# Editing a minibinder against a bacterial VOC family protein

The target was a bacterial VOC family protein, possibly one domain of it, with this sequence: MKQINPYLKFNGNCREAMTFYKDCLGGELTLNTVAGSPMEAAMPAAMKDLVLHAVLSTGAATVMGSDMSGPNGVSAGNNMTICVVCESREEIETAFARMAEGGTIKQPLSQQPFGMYGDLIDKYGYAWMFQFTGA

The starting design was a helical minibinder of 83 residues: SKLELQERLVSVFKGFLEDLEENGATFQDLKESEEYQDFLKEVEDENKKETIKDMVQNEVIEGETTKPKAYYLMYQIYMLIQQ

This is the structural model for those sequences.
Amino acid sequence: MKQINPYLKFNGNCREAMTFYKDCLGGELTLNTVAGSPMEAAMPAAMKDLVLHAVLSTGAATVMGSDMSGPNGVSAGNNMTICVVCESREEIETAFARMAEGGTIKQPLSQQPFGMYGDLIDKYGYAWMFQFTGA
Amino acid sequence: SKLELQERLVSVFKGFLEDLEENGATFQDLKESEEYQDFLKEVEDENKKETIKDMVQNEVIEGETTKPKAYYLMYQIYMLIQQ
């Protein structure tokens, strides 16, 4: 095993969502769409802009996404949260505020005994928690 | 090559999707088709070949053949080949 990565599913808005995550977290975003891939030949023209595979590489971490969600689509659960471990107060404050746009803050960002912490549901329905221990 | 194998897979599903729409073809028909069987012969990795057989067989067992299921099955095999 080399690494474990979150793989987020979307119902057609993967490009928008992954671009938003790049704006929140930084890094390099790679998008592979139906258009320009071998799969295009077998799919309807209306699906050409669907994302087959997206990778946001932040250097230390990877977040993946796809619009290929399966015949039952995407349903939000409540038993998973993506934990972002930040390296500075500025990073956690900026990233948390950006990720919260259009979403729901569950625990406002605040100082805890173990460090700065906050959590939220983003505007796409994914749960995130943010932590900075301030070593 | 992986690209050649991916293009072969897509050609199989393009034909199947046309038959599904025009003639009500099923996943059993896909499984039995010459195009699919020829594609399987080109998959050199025996573990991937067995996984692909299982994926298709599971769709046959579920009984209902729809375009959304066919697109998703093609995508799953496509990503398996890419690994």

The site on the target was largely nonpolar. Binder helix 1 lay along a helical stretch bearing the target's Pro38, Met39, Ala41 and Ala42. Binder helix 5 reached the same stretch, along with the target's Met43, Pro44 and Met47, its strand residues Tyr7, Leu52, His53 and Ser66, and its loop from Met68 to Pro71.

Each step edited the best design so far, called the parent sequence. All structures and effects on binding were computed, and none was tested by experiment.

## Step 1: Arginine in place of Tyr72

Carrying arginine in place of Tyr72, the binder was predicted to be greatly impaired in binding relative to the parent sequence. The tyrosine, on helix 5, had rested along the target's loop from Met68 to Pro71. With arginine, the binder could not be placed reliably, so there were no new contacts to inspect. A long, positive side chain may have been unwelcome near the target's Lys9. Tyr72 stayed.

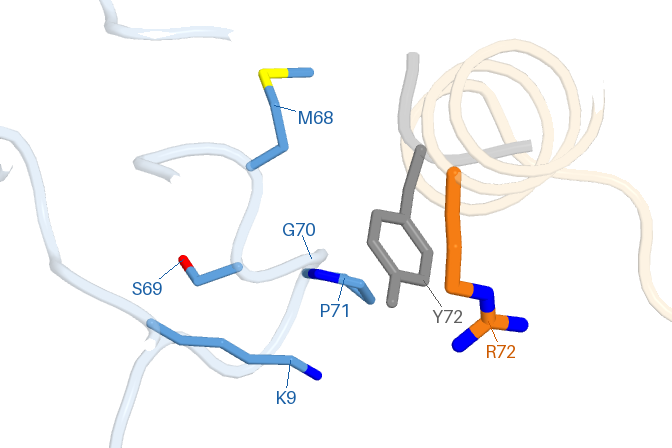
Arginine (orange) in place of binder Tyr72 (gray), with target Lys9 and Met68 to Pro71 in blue. Only one of the repeated predictions is pictured each time, with dashes for its possible hydrogen bonds; the text follows the consensus of the predictions, so the two can differ.

## Step 2: Tyrosine at 7, phenylalanine at 71, leucine at 74 and glutamine at 78

Let's talk about tyrosine in place of Glu7, phenylalanine in place of Tyr71, leucine in place of Met74 and glutamine in place of Tyr78. Together they hurt predicted binding badly. The original residues had covered much of the target's surface from Pro38 to Met47, and the variant had no dependable bound arrangement. Reshaping so much of a nonpolar contact probably spoiled the fit, but no single edit could be blamed. All were dropped.

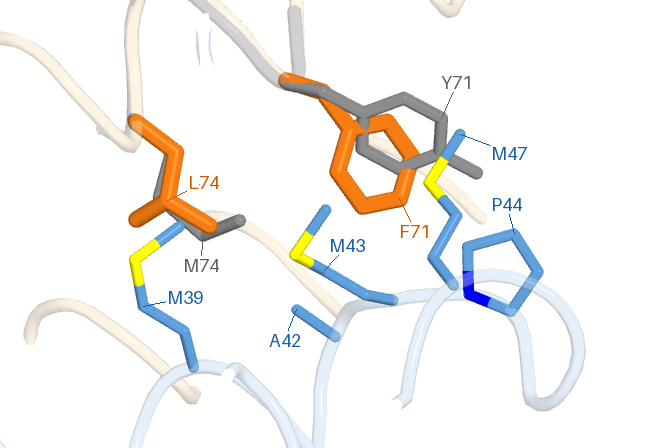
Phenylalanine in place of Tyr71 and leucine in place of Met74, overlaid on the parent's pose, with target Met39, Ala42, Met43, Pro44 and Met47.

## Step 3: Aspartate in place of Tyr72

Carrying aspartate in place of Tyr72, the binder was expected to bind much like the parent sequence. The short side chain still touched the target's Gly70 and Pro71 but no longer reached Met68 or Ser69. The ring therefore seemed dispensable, which suggested that arginine's trouble lay in its own charge or length. With no clear gain, tyrosine was retained.

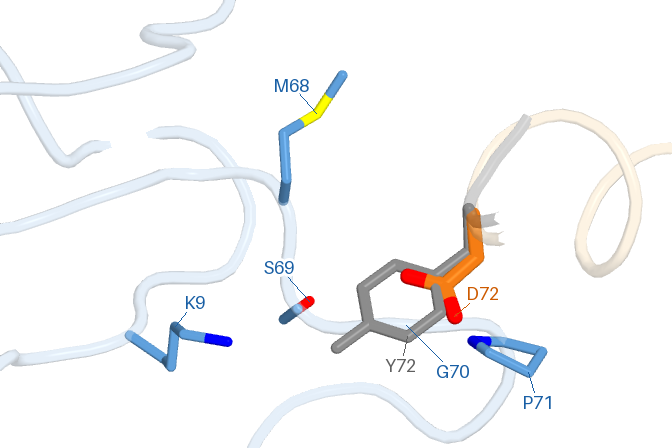
Aspartate in place of Tyr72, with target Lys9 and Met68 to Pro71.

## Step 4: Lysine in place of Glu7

With lysine in place of Glu7, the binder was improved in modeled binding relative to the parent sequence. Both side chains leaned from helix 1 against the target's Pro38, so the contacts did not explain the gain. One possibility was that a carboxylate, which is costly to shield from water, suited this nonpolar spot poorly. Lys7 joined the parent sequence.

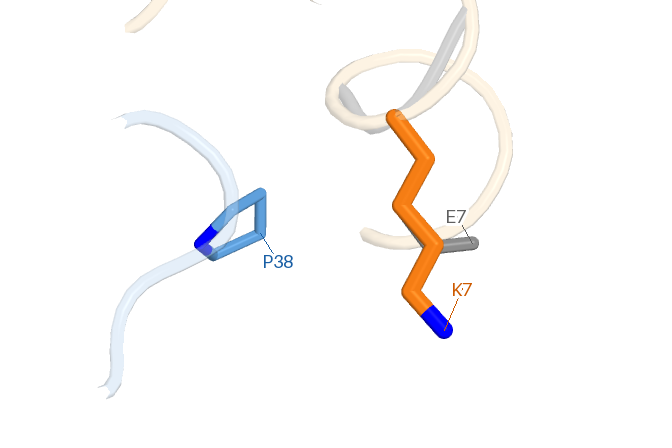
Lysine in place of Glu7, with target Pro38.

## Step 5: Tryptophan in place of Tyr75

Next came tryptophan in place of Tyr75, which helped predicted binding. In the parent, this helix 5 tyrosine sat among the target's Met39, Leu52 and Met68, and formed hydrogen bonds to Ser66 and the backbone of Leu52. Tryptophan kept the nonpolar neighbors and the backbone bond while giving up the bond to Ser66. Its broader ring probably filled the space well enough to outweigh that loss, and its ring NH could still serve as a donor. Trp75 was carried forward.

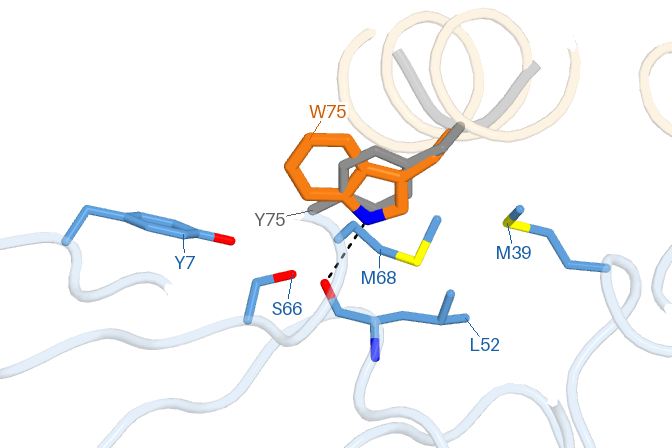
Tryptophan in place of Tyr75, with target Tyr7, Met39, Leu52, Ser66 and Met68.

## Step 6: Isoleucine in place of Lys7

Carrying isoleucine in place of Lys7, the binder was predicted to bind about as well as the parent sequence. Isoleucine also met the target's Pro38. Elsewhere, a hydrogen bond that binder Tyr72 had by now formed with target Lys9 disappeared. Since an uncharged residue matched lysine, the gain in step 4 seemed to come from removing glutamate more than from adding positive charge. Lys7 remained.

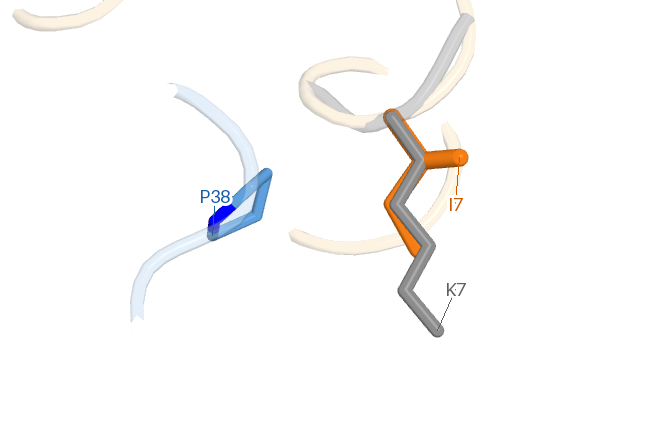
Isoleucine in place of Lys7, with target Pro38.

## Step 7: Methionine in place of Leu3

With methionine in place of Leu3, computed binding was essentially unchanged from that of the parent sequence. Either residue, near the start of helix 1, touched the target's Pro38. The two are nonpolar and similar in size, and apparently covered the proline equally well. The edit was not adopted.

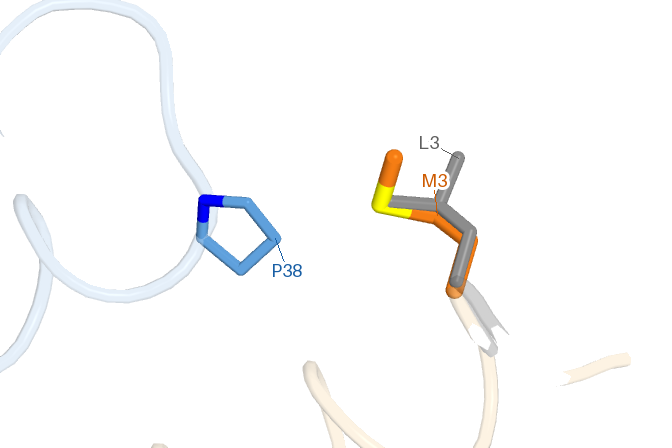
Methionine in place of Leu3, with target Pro38.

## Step 8: Methionine at 3, leucine at 7, isoleucine at 10 and phenylalanine at 78

Consider methionine in place of Leu3, leucine in place of Lys7, isoleucine in place of Val10 and phenylalanine in place of Tyr78. This set sharply reduced predicted binding. All still met the target's Pro38, and positions 10 and 78 still met Met39. However, Ile10 lacked valine's contacts with target Ala41 and Ala42, and binder Lys14 also left Ala42. Extra bulk at position 10 may have nudged helix 1 away, although the edits were not separated. The parent sequence stood.

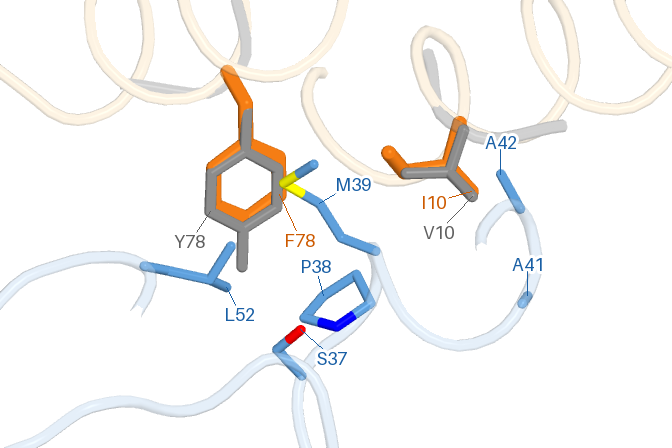
Isoleucine in place of Val10 and phenylalanine in place of Tyr78, with target Ser37, Pro38, Met39, Ala41, Ala42 and Leu52.

## Step 9: Glutamate at 7, phenylalanine at 17 and 79, and tryptophan at 71

Carrying glutamate in place of Lys7, phenylalanine in place of both Leu17 and Met79, and tryptophan in place of Tyr71, the binder was expected to bind far worse than the parent sequence. Glu7 still touched target Pro38, Phe17 met the target Ala42 that leucine had only grazed, and Phe79 reached target Tyr7 as well as His53. Yet Trp71 lost target Met43, and binder Lys14 lost Ala42.

Glutamate had already been less favorable at position 7, and the larger rings may have added crowding, but their shares of the loss were unknown. None was kept.

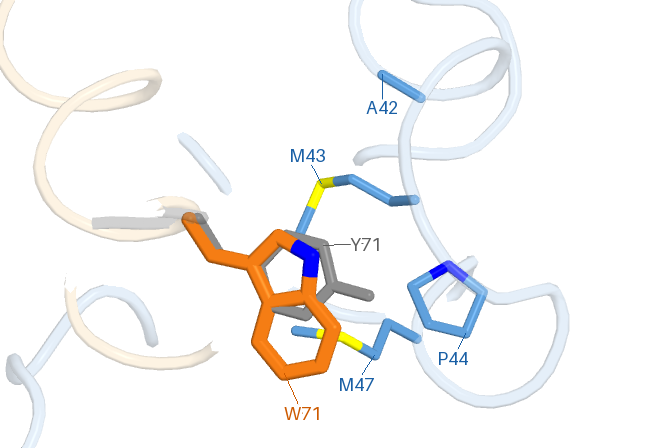
Tryptophan in place of Tyr71, with target Ala42, Met43, Pro44 and Met47.

## Step 10: Aspartate in place of Tyr78

With aspartate in place of Tyr78, the binder was severely impaired in modeled binding relative to the parent sequence. The helix 5 tyrosine had covered the target's Pro38 and Met39, whereas aspartate reached only Met39. Binder Leu3 and Lys7 also came off Pro38, and Val10 came off Ala42. New contacts from binder Gln6 to target Pro38 and from binder Met79 to target Tyr7 did not compensate. Trading a broad ring for a small charge beside nonpolar residues probably shifted the binder's seating. Tyr78 stayed.

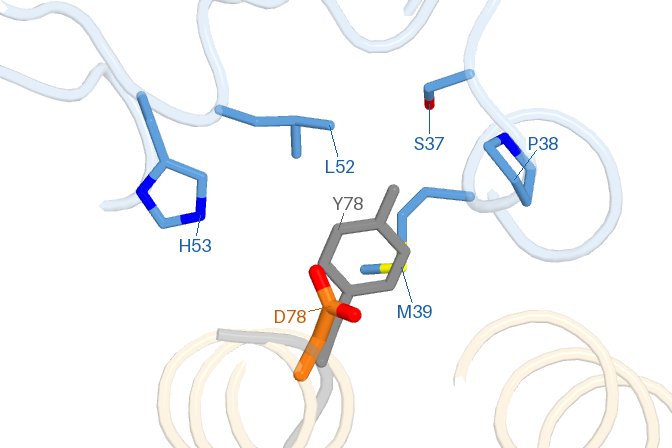
Aspartate in place of Tyr78, with target Ser37, Pro38, Met39, Leu52 and His53.

## Step 11: Lysine at 61, valine at 69 and 70, and alanine at 82

Let's turn to lysine in place of Ile61, valine in place of both Lys69 and Ala70, and alanine in place of Gln82. Together they helped predicted binding. Position 69 touched the target's Pro71 before and after, while position 61 on helix 4 and positions 70 and 82 on helix 5 made no lasting contact with the target. Elsewhere, binder Leu17 settled against target Ala42. The direct contacts did not explain the gain, which may have reflected how the binder's helices sat together. All four edits entered the parent sequence.

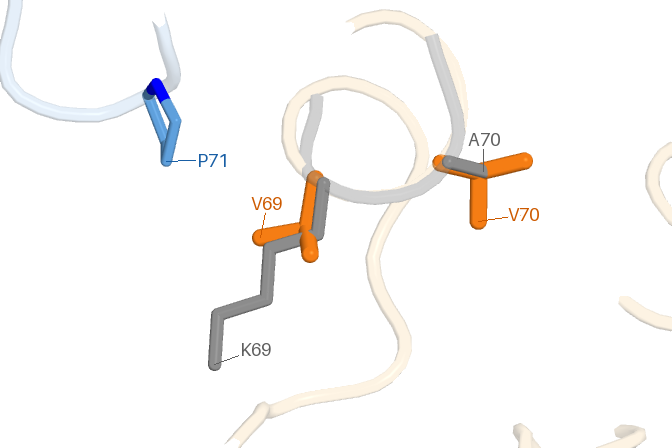
Valine in place of both Lys69 and Ala70, with target Pro71.

## Step 12: Arginine in place of Tyr72, revisited

Carrying arginine in place of Tyr72, the binder was predicted to bind far worse than the updated parent sequence. Arginine touched the target's Gly70 and Pro71 but lost Met68, Ser69 and the hydrogen bond to Lys9. Binder Pro68 also left target Pro71, and binder Lys14 and Leu17 left target Ala42. Aspartate had made the same reduced loop contacts in step 3 without evident cost, so repulsion from Lys9 or arginine's length was the likelier cause. The edit was discarded.

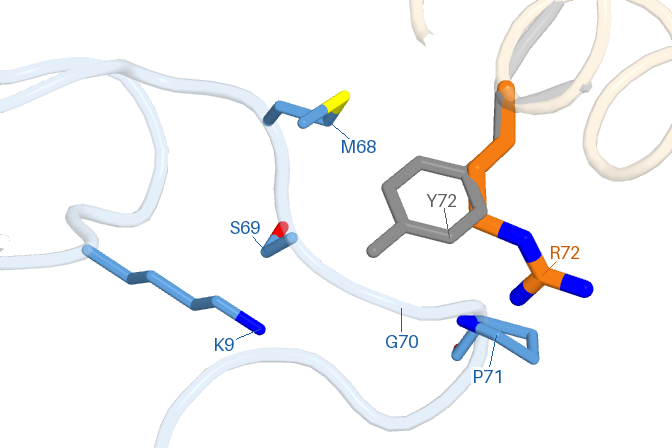
Arginine in place of Tyr72, with target Lys9 and Met68 to Pro71.

## Step 13: Tryptophan at 14, methionine at 69, tyrosine at 75 and leucine at 79

With tryptophan in place of Lys14, methionine in place of Val69, tyrosine in place of Trp75 and leucine in place of Met79, computed binding was greatly impaired relative to the parent sequence. The replaced residues had spanned the site, touching the target's Ala42, Pro71, the cluster around Leu52, and His53, respectively. No trustworthy model of the complex emerged. Undoing step 5 plausibly contributed, as might a bulky ring at position 14, but the effects could not be disentangled. The set was dropped.

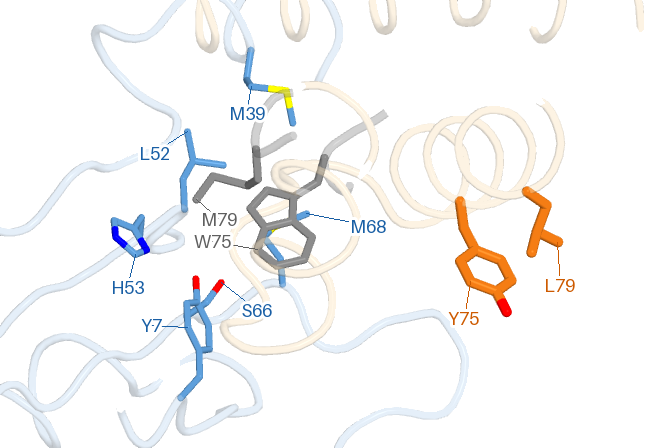
Tyrosine in place of Trp75 and leucine in place of Met79, overlaid on the parent's pose, with target Tyr7, Met39, Leu52, His53, Ser66 and Met68.

## Step 14: Methionine in place of Leu3, revisited

Let's return to methionine in place of Leu3. It again made little difference to predicted binding. Contact with the target's Pro38 persisted, while binder Leu17 slipped off target Ala42 at no clear cost. Leu3 was retained.

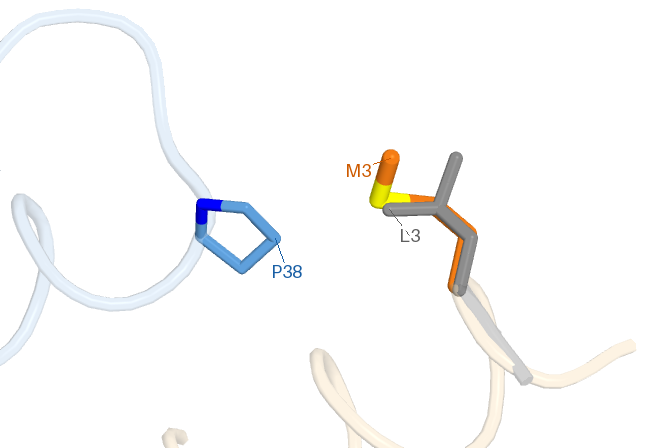
Methionine in place of Leu3, with target Pro38.

## Step 15: Alanine in place of Leu17

Carrying alanine in place of Leu17, the binder was expected to bind much worse than the parent sequence. Leucine had touched the target's Ala42, and the variant could not be positioned with any certainty. That contact had vanished harmlessly in step 14, so its loss was an unlikely explanation. The leucine may instead have braced helix 1 against the rest of the binder, a job for which alanine would be too small. Leu17 stayed.

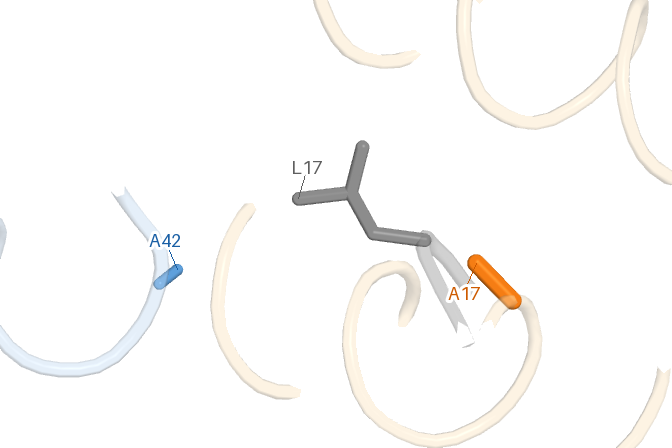
Alanine in place of Leu17, overlaid on the parent's pose, with target Ala42.

## Step 16: Leucine in place of Val10

With leucine in place of Val10, the binder was strongly impaired in predicted binding relative to the parent sequence. Like valine, leucine met the target's Pro38, Met39 and Ala42. Binder Met74 gained target Met43, and binder Leu17 lost Ala42. These modest shifts did not account for so large a drop. A snug space sized for valine was a reasonable inference, and it also fitted the set containing isoleucine in step 8. Val10 was kept.

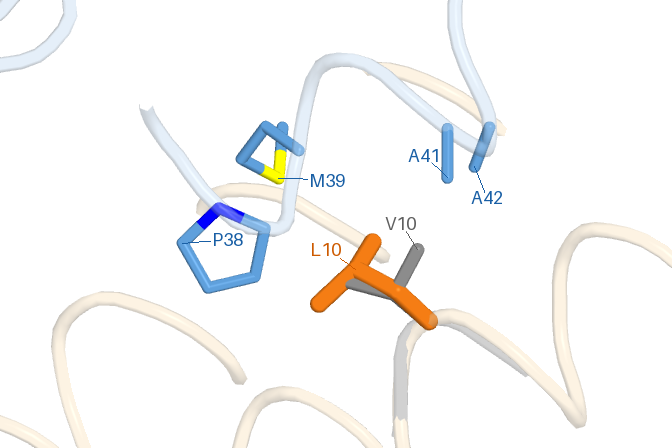
Leucine in place of Val10, with target Pro38, Met39, Ala41 and Ala42.

## The resulting design

The best design overall came from step 11: SKLELQKRLVSVFKGFLEDLEENGATFQDLKESEEYQDFLKEVEDENKKETIKDMVQNEVKEGETTKPVVYYLMWQIYMLIAQ

It differed from the start by Lys7, Lys61, Val69, Val70, Trp75 and Ala82. Its interface was modeled with confidence, and it was predicted to bind far better than the starting design.

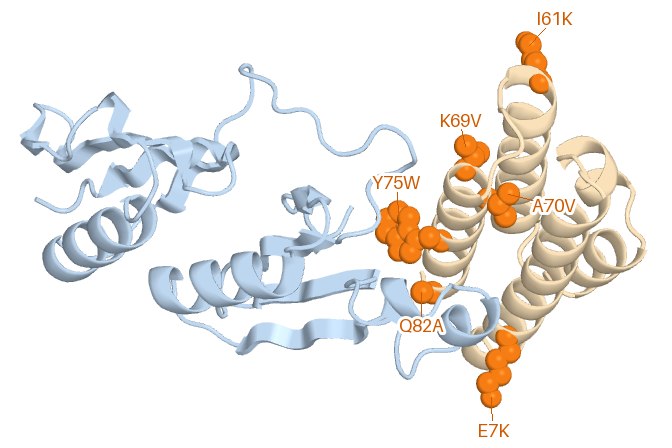
The whole final complex, with the target in pale blue, the binder in pale orange and the side chains that differ from the start as orange spheres.

## What this target wants from a binder

The predictions favored closely fitted, mostly nonpolar coverage from two helices. On binder helix 5, they preferred tryptophan at 75, set among the target's Met39, Leu52 and Met68 and hydrogen bonded to the Leu52 backbone, and tyrosine over aspartate at 78, against Pro38 and Met39. Position 72 accepted tyrosine or aspartate beside the target's loop. Binder Tyr71, Met74 and Met79 extended this surface, but were edited only in groups, so their individual needs remained open.

On helix 1, the predictions favored compact valine at 10 and the bulk of leucine at 17. They allowed leucine or methionine at 3, and lysine or isoleucine at 7. They weighed against glutamate at 7, larger side chains at 10, alanine at 17, arginine at 72 and aspartate at 78, and against every tested set that replaced several contacting residues at once.